Side-chain changes in a minibinder modelled against a DUF995 domain-containing protein

The site on this DUF995 domain-containing protein from Hyphomicrobiales posed a problem of mixed chemistry. Its strands presented leucine and valine side chains beside charged ones, with partly polar loops nearby, so a binder had to cover greasy surface without stranding polar groups. All structures and effects on binding described here came from prediction and were not measured.

Target sequence: MRRLLQVLPLAALAAASPAQAVDQLDGPAIRRAFEGNTVSGRYTNGGVFTEYHHVDGRALGHNGWQPNRDACWTTRASDVCYYYGPQENRTVHCFTVELSNKLYVLRNRSNGQINALASIEPGNPRSHGDGGEPWHCDGLISRAKPQPLTPRPAALRAPPADR

Starting binder sequence: QELSVFSEEMVKEALNAFFKKFEKGNVSDEDFLMYGREYLKMALSIFPEELEEIKKAFEEAANKMENKKVKKELKKIIKKVIKEAEQ

Predicted starting complex, target first:
Amino acid sequence: MRRLLQVLPLAALAAASPAQAVDQLDGPAIRRAFEGNTVSGRYTNGGVFTEYHHVDGRALGHNGWQPNRDACWTTRASDVCYYYGPQENRTVHCFTVELSNKLYVLRNRSNGQINALASIEPGNPRSHGDGGEPWHCDGLISRAKPQPLTPRPAALRAPPADR
Amino acid sequence: QELSVFSEEMVKEALNAFFKKFEKGNVSDEDFLMYGREYLKMALSIFPEELEEIKKAFEEAANKMENKKVKKELKKIIKKVIKEAEQ
């Protein structure tokens, strides 16, 4: 800890620099960071989550109080979206993502508020799996034309906490 | 036991970058307030034994703010978050 405070100089001479934009990631950059990796973080209310982002579009994890085994994820031009439940009764949560030195800030697209701080763990170190739950990402995932998904029954589970 | 979702090194790097951006003028006072609340909570959860040093760093950043309303609000948030962390 003391080294942290030593690198936060209180009397640093201000050098005028050009303003630098916030490091908001576009969809391709979010995909490069999240795909095949585990996003782990802390909600603003203090709860924690971990979520493996499978290359086939599954989002597999735990939101601090229940497993999340039937969610899908995708990126759009400027954000990442998570889809819960079957097409006819689907809940959707989308976030913009900002990056500062390996720390990710997920901001709720709907209200602009910070939802969570997160980091990336390479791969699936927490061994998240679907537990045999069916998932339905048909029509949600970007159309990777040569790779048809293996069919699975619709998931009828309630979505995890709105995050 | 704090959850193993953040490494100490990652948090140190993120905090240093955050303060550096503010010192360069690359983060507005309002944005520093918004992100600073969450960064402060994260820092205290990971480094509880460094509470006074973390408090001092955020207070000194607040003292450099040009917007007096935001400065006052950040000082209130620092006090509130520190009080919560001590409980």

The 87-residue binder met the target through its N-terminal loop, its first two helices and the loop between them. It served as the first lead, and each design was made from, and compared with, the current lead.

Design 1 combined F6->I, Y39->H and K41->R. Binder F6 had lain against target G41, R42, L103 and L117 to S119, Y39 against L103 and L117, and K41 had hydrogen-bonded to the target's T44 backbone. Computed binding fell sharply, and no reliable complex emerged. Shrinking two aromatic side chains may have uncovered the leucines, although no mutation could be blamed individually.

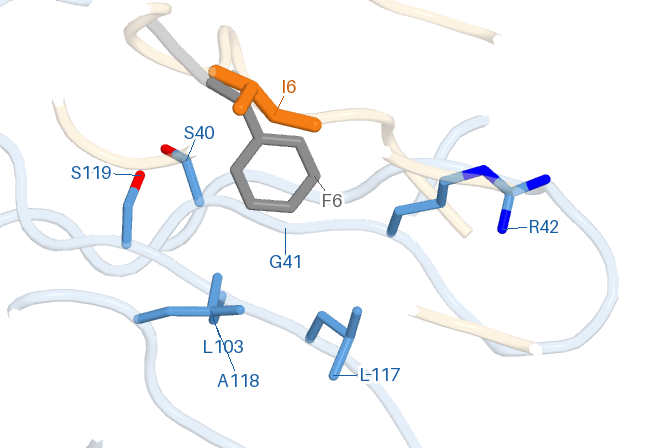
F6->I overlaid near target G41, R42, L103 and L117 to S119, with the old side chain gray, the new one orange and target residues blue. Only one of the repeated predictions is pictured each time, with dashes for its possible hydrogen bonds; the discussion ignores those that don't recur across predictions.

Design 2 carried S4->E, N26->E and M34->L. The S4 backbone had bonded to target R126, while N26 touched target A19 and M34 target I114. Computed binding dropped steeply. With no dependable pose to inspect, the cause remained unclear.

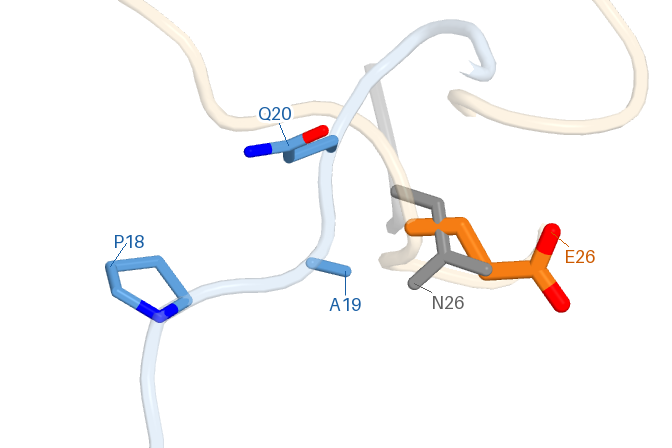
N26->E beside target P18, A19 and Q20.

Design 3 made one mutation in helix 1, M10->L, where methionine had rested on target L103. Computed binding went up, and this became the current lead. The leucine contacted target K102 and S119 instead, while a backbone hydrogen bond between binder E13 and target N101 disappeared. A branched, less flexible side chain probably fitted this spot better.

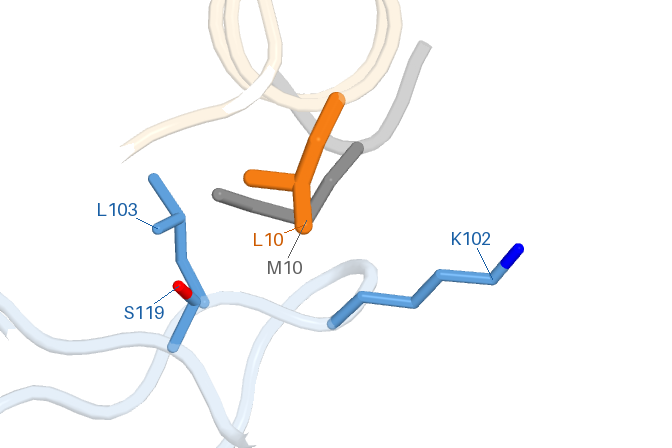
M10->L with target K102, L103 and S119.

Design 4 joined M34->L, L40->M and E84->M. Only M34 had made steady contact, with target R107 and I114. Computed binding went down. L34 kept I114 but missed R107, perhaps for lack of reach, although binder Y35 now touched that arginine and E13 regained its bond. Both new methionines stayed off the target, but indirect effects were not excluded.

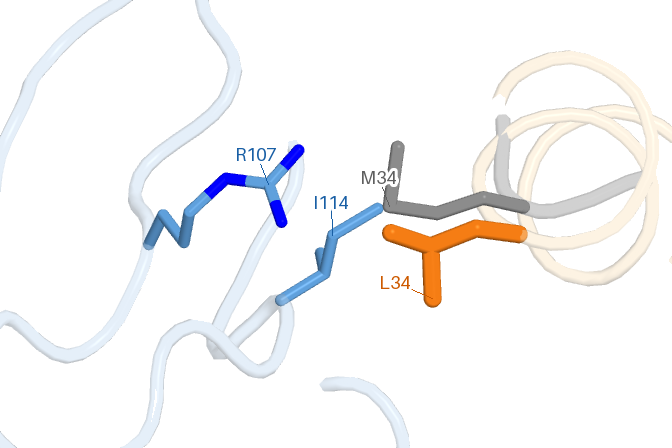
M34->L near target R107 and I114.

In design 5, Y39->F removed the hydroxyl from a helix 2 ring that sat on target L103. A large fall in computed binding followed. F39 touched target L103 and L117, but the binder shifted and its K21 lost a hydrogen bond to target S100. The ring's own contacts did not explain the fall.

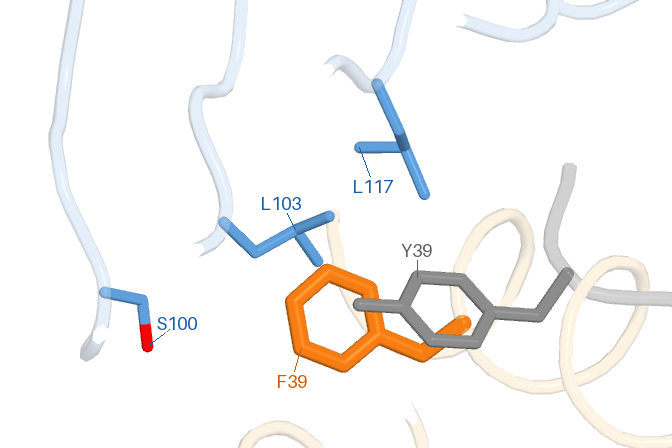
Y39->F with target S100, L103 and L117.

Design 6 comprised S4->K, E38->G and K41->A. S4 and K41 had bonded to target R126 and T44, respectively, and E38 had lain across target T44, I114 and L117. Computed binding went far down, leaving no credible pose. Stripping two long side chains from helix 2 plausibly removed surface cover, and glycine may also have loosened the helix.

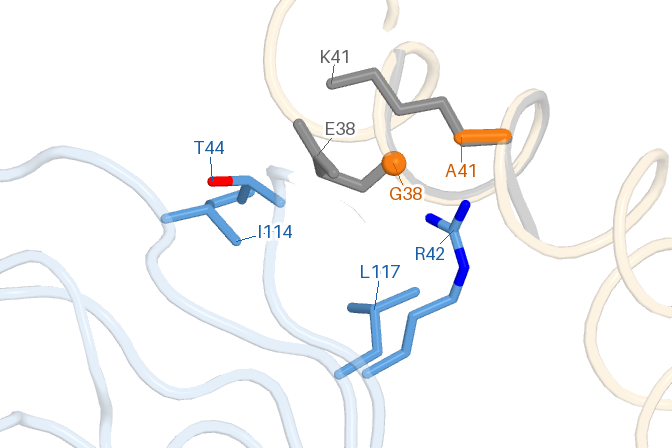
E38->G and K41->A near target R42, T44, I114 and L117.

Design 7 introduced A14->S, E38->A and V70->I. A14 had touched target L103, E38 had covered target T44, I114 and L117, and V70 had no steady partner. Computed binding declined steeply, with no trustworthy placement. Alanine suits helices, so the recurring loss of the E38 side chain was a reasonable, unproven suspect.

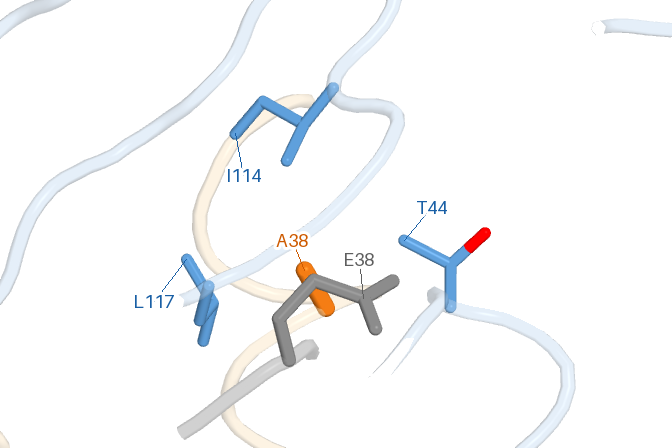
E38->A beside target T44, I114 and L117.

Design 8 isolated K41->A, at the lysine that bonded to the target's T44 backbone. Computed binding decreased. The alanine only grazed target R42, and the contacts from binder K21 to target S100 and binder M34 to target R107 vanished. The lysine's length and hydrogen-bond donor apparently helped seat helix 2.

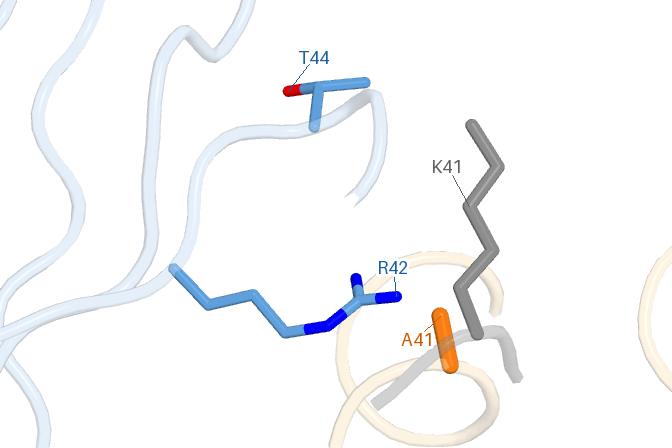
K41->A near target R42 and T44.

Design 9 brought together L3->E, S4->K and R37->K. Of the old residues, only S4 had engaged the target, through its backbone bond to R126. Computed binding rose, and all three mutations entered the current lead. E3 formed a salt bridge with target R126, K4 preserved the backbone bond, and K37 made no lasting contact. Binder V27 and Y35 also reached target A21, and Y35 reached V22. The new charge pair offered a likely explanation, though it was not tested alone.

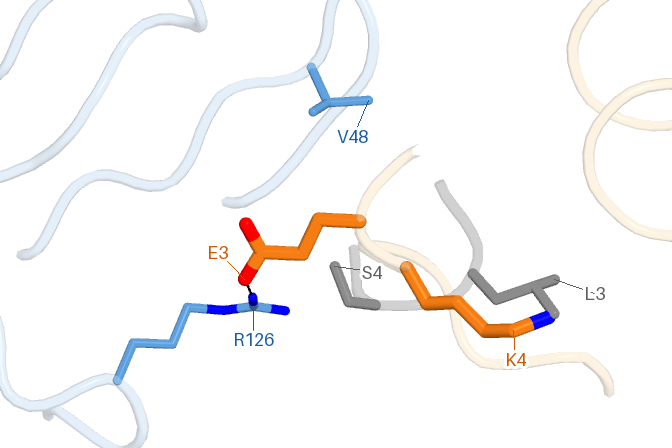
L3->E and S4->K with target V48 and R126.

Design 10 made the mutation I46->L at a helix 2 position without steady target contact. Computed binding stayed essentially level, and the lead was retained. Binder Y39 gained contact with target L117, but L46 remained off the interface, where exchanging similar hydrophobic residues presumably mattered little.

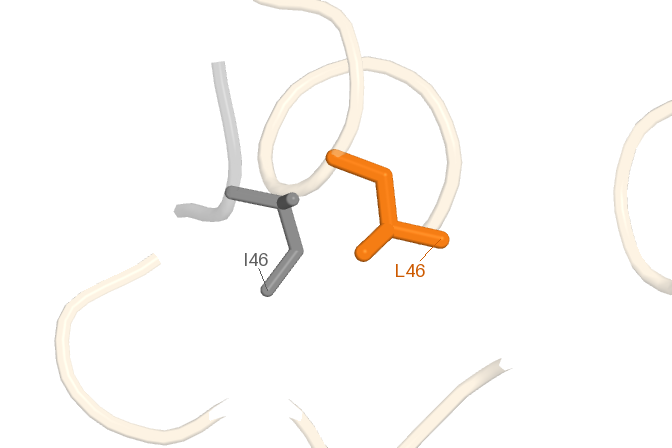
I46->L, with no target residue close enough to be drawn.

Design 11 contained E2->H, E3->D and M42->Y. E2 had paired with target R42 and touched V48, E3 had paired with target R126, and M42 had covered target L103 and L117. Computed binding plunged, and no convincing complex formed. Weakened charge pairing or crowding of the leucines by tyrosine could each have contributed.

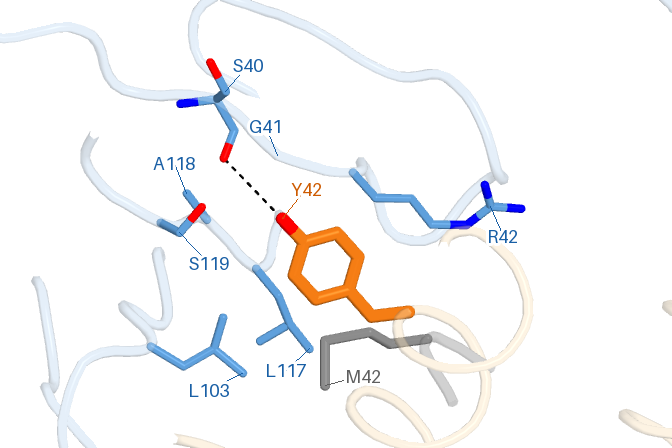
M42->Y near target R42, L103 and L117.

Design 12 grouped E2->Q, F6->T and E38->H. These positions had supplied the salt bridge to target R42, the ring lying between target G41 and L117 to S119, and cover for target T44, I114 and L117. Computed binding was much lower, with the pose unresolved. Threonine could hardly fill the ring's space, although the other mutations confounded that interpretation.

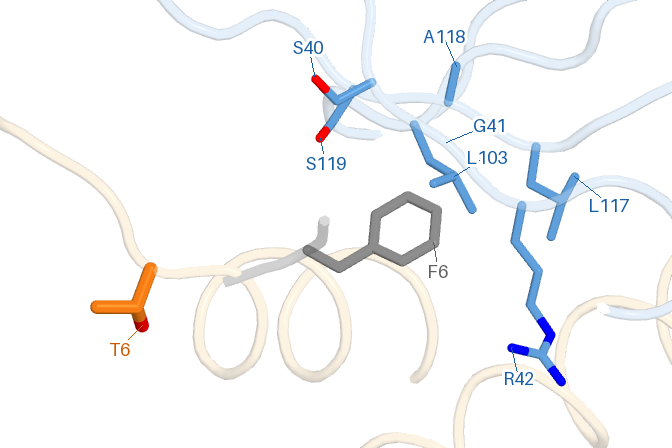
F6->T with target G41, R42, L103 and L117 to S119.

Design 13 combined A14->S, Y39->F and E84->M. A14 and Y39 had both touched target L103, whereas E84 had no steady contact. Computed binding went up, making this the current lead. S14 hydrogen-bonded to target N101 and the K102 backbone, F39 covered target L103 and L117, and M84 stayed clear. Binder E13 gained a salt bridge to target K102 and E3 a hydrogen bond to target H62, while K21 lost its bond to target S100. Serine plausibly suited the polar loop, but no mutation earned sole credit. All three had appeared in poorer designs, and the contrast with design 5 suggested that Y39->F depended on its background.

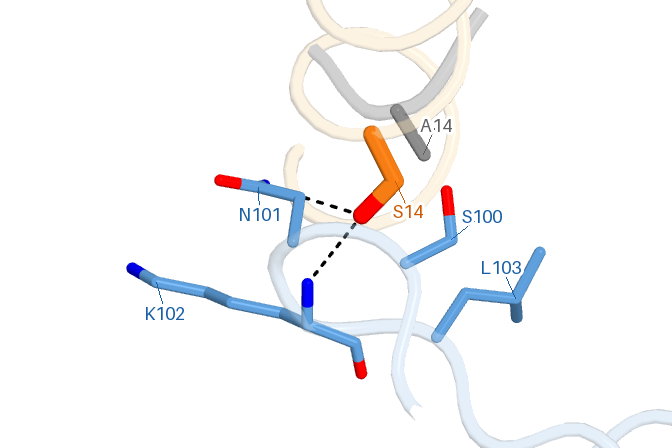
A14->S beside target S100 to L103.

In design 14, K21->T shortened a helix 1 lysine that bonded to the backbone of target Q20 and A21. Computed binding fell heavily. Threonine made no steady contact and the binder moved, separating its E3 from target H62 and R126 and its L10 from target S119. The lysine seemed to act as a tether that set the whole binder's orientation.

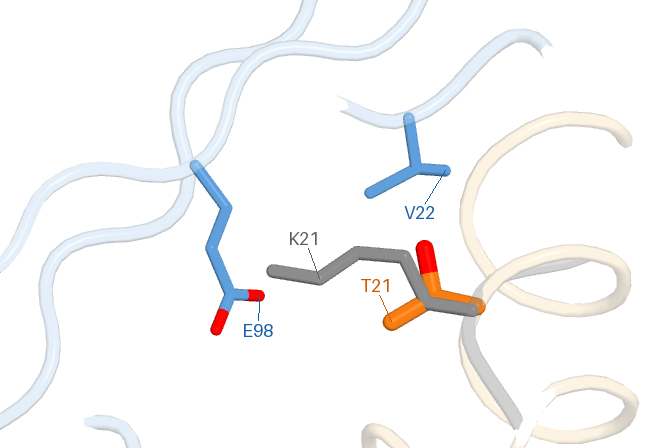
K21->T near target V22 and E98.

Design 15 tested Y35->F. This helix 2 tyrosine had contacted target A21, V22, E98, V105 and I114 and hydrogen-bonded to E98 and R107. The result was a steep drop in computed binding. Phenylalanine kept most of the packing but could form neither bond, and binder E3 lost target H62 while K21 lost its backbone partners. The hydroxyl probably satisfied the charged groups next to the ring.

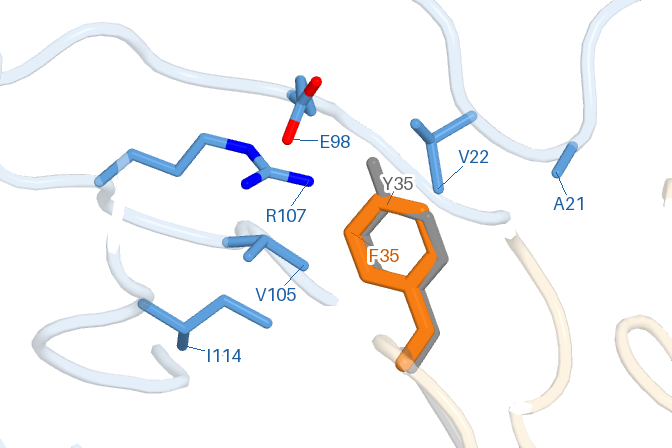
Y35->F among target A21, V22, E98, V105, R107 and I114.

Design 16 made the mutation S14->F, replacing the serine bonded to target N101 and the K102 backbone. Computed binding went sharply down, and no reliable pose remained. A position that had accommodated alanine and serine was probably too tight for a ring.

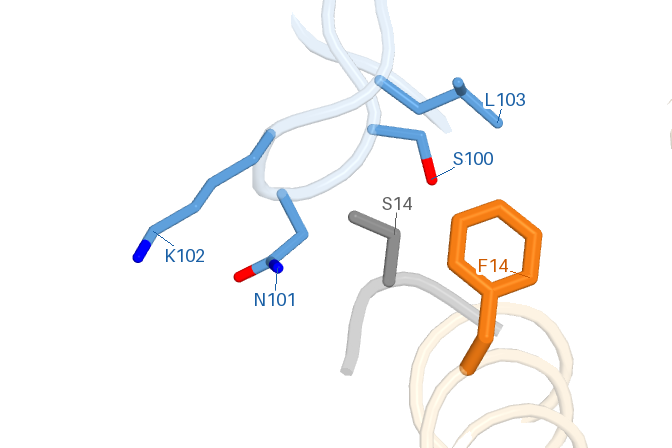
S14->F against target S100 to L103.

Design 17 carried S14->Y, M34->W and E38->L. S14 had bonded to target N101 and K102, M34 had touched target R107, and E38 had spanned target T44, I114 and L117. Computed binding again dropped greatly, without a credible complex. Crowding at position 14 would fit the preceding result, though the other mutations may have contributed.

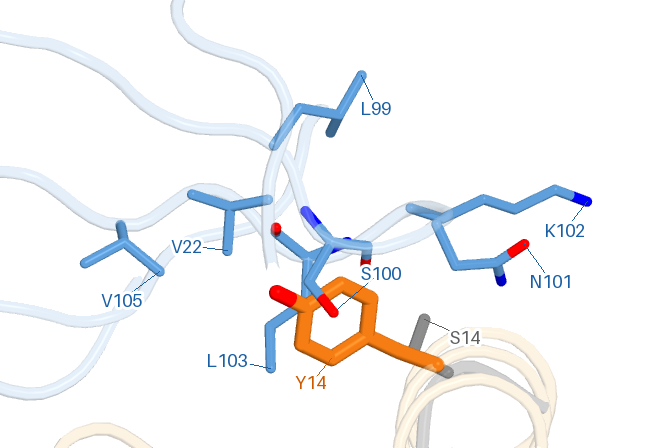
S14->Y near target V22, L99 to L103 and V105.

Design 13 was the best overall, with a confidently predicted interface and computed binding far above the start. It carried L3->E, S4->K, M10->L, A14->S, R37->K, Y39->F and E84->M.

Final binder sequence: QEEKVFSEELVKESLNAFFKKFEKGNVSDEDFLMYGKEFLKMALSIFPEELEEIKKAFEEAANKMENKKVKKELKKIIKKVIKMAEQ

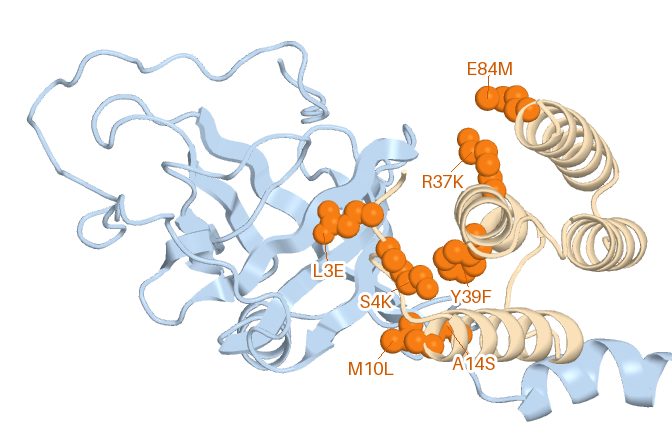
The final complex, with the target pale blue, the binder pale orange and side chains differing from the start as orange spheres.

Overall, the predictions favored hydrophobic cover of target L103 and L117, supplied by binder F6, F39 and M42, with leucine at position 10 against target K102 and S119. Around this patch they favored well-placed polar groups. Single mutations supported a tyrosine at 35 for target E98 and R107, long lysines at 21 and 41 to reach the target backbone, and a small residue at 14, where serine bonded to the N101 loop. Support for glutamate at 3 opposite target R126, methionine at 34, and retaining F6, E38 and M42 came only from combined mutations and was less certain.

The predictions disfavored a bulky ring at 14, removal of the Y35 hydroxyl and shortening of either lysine. Every design that replaced F6 or E38 also lost its modelled pose, and phenylalanine at 39 was favorable only in combination with other changes.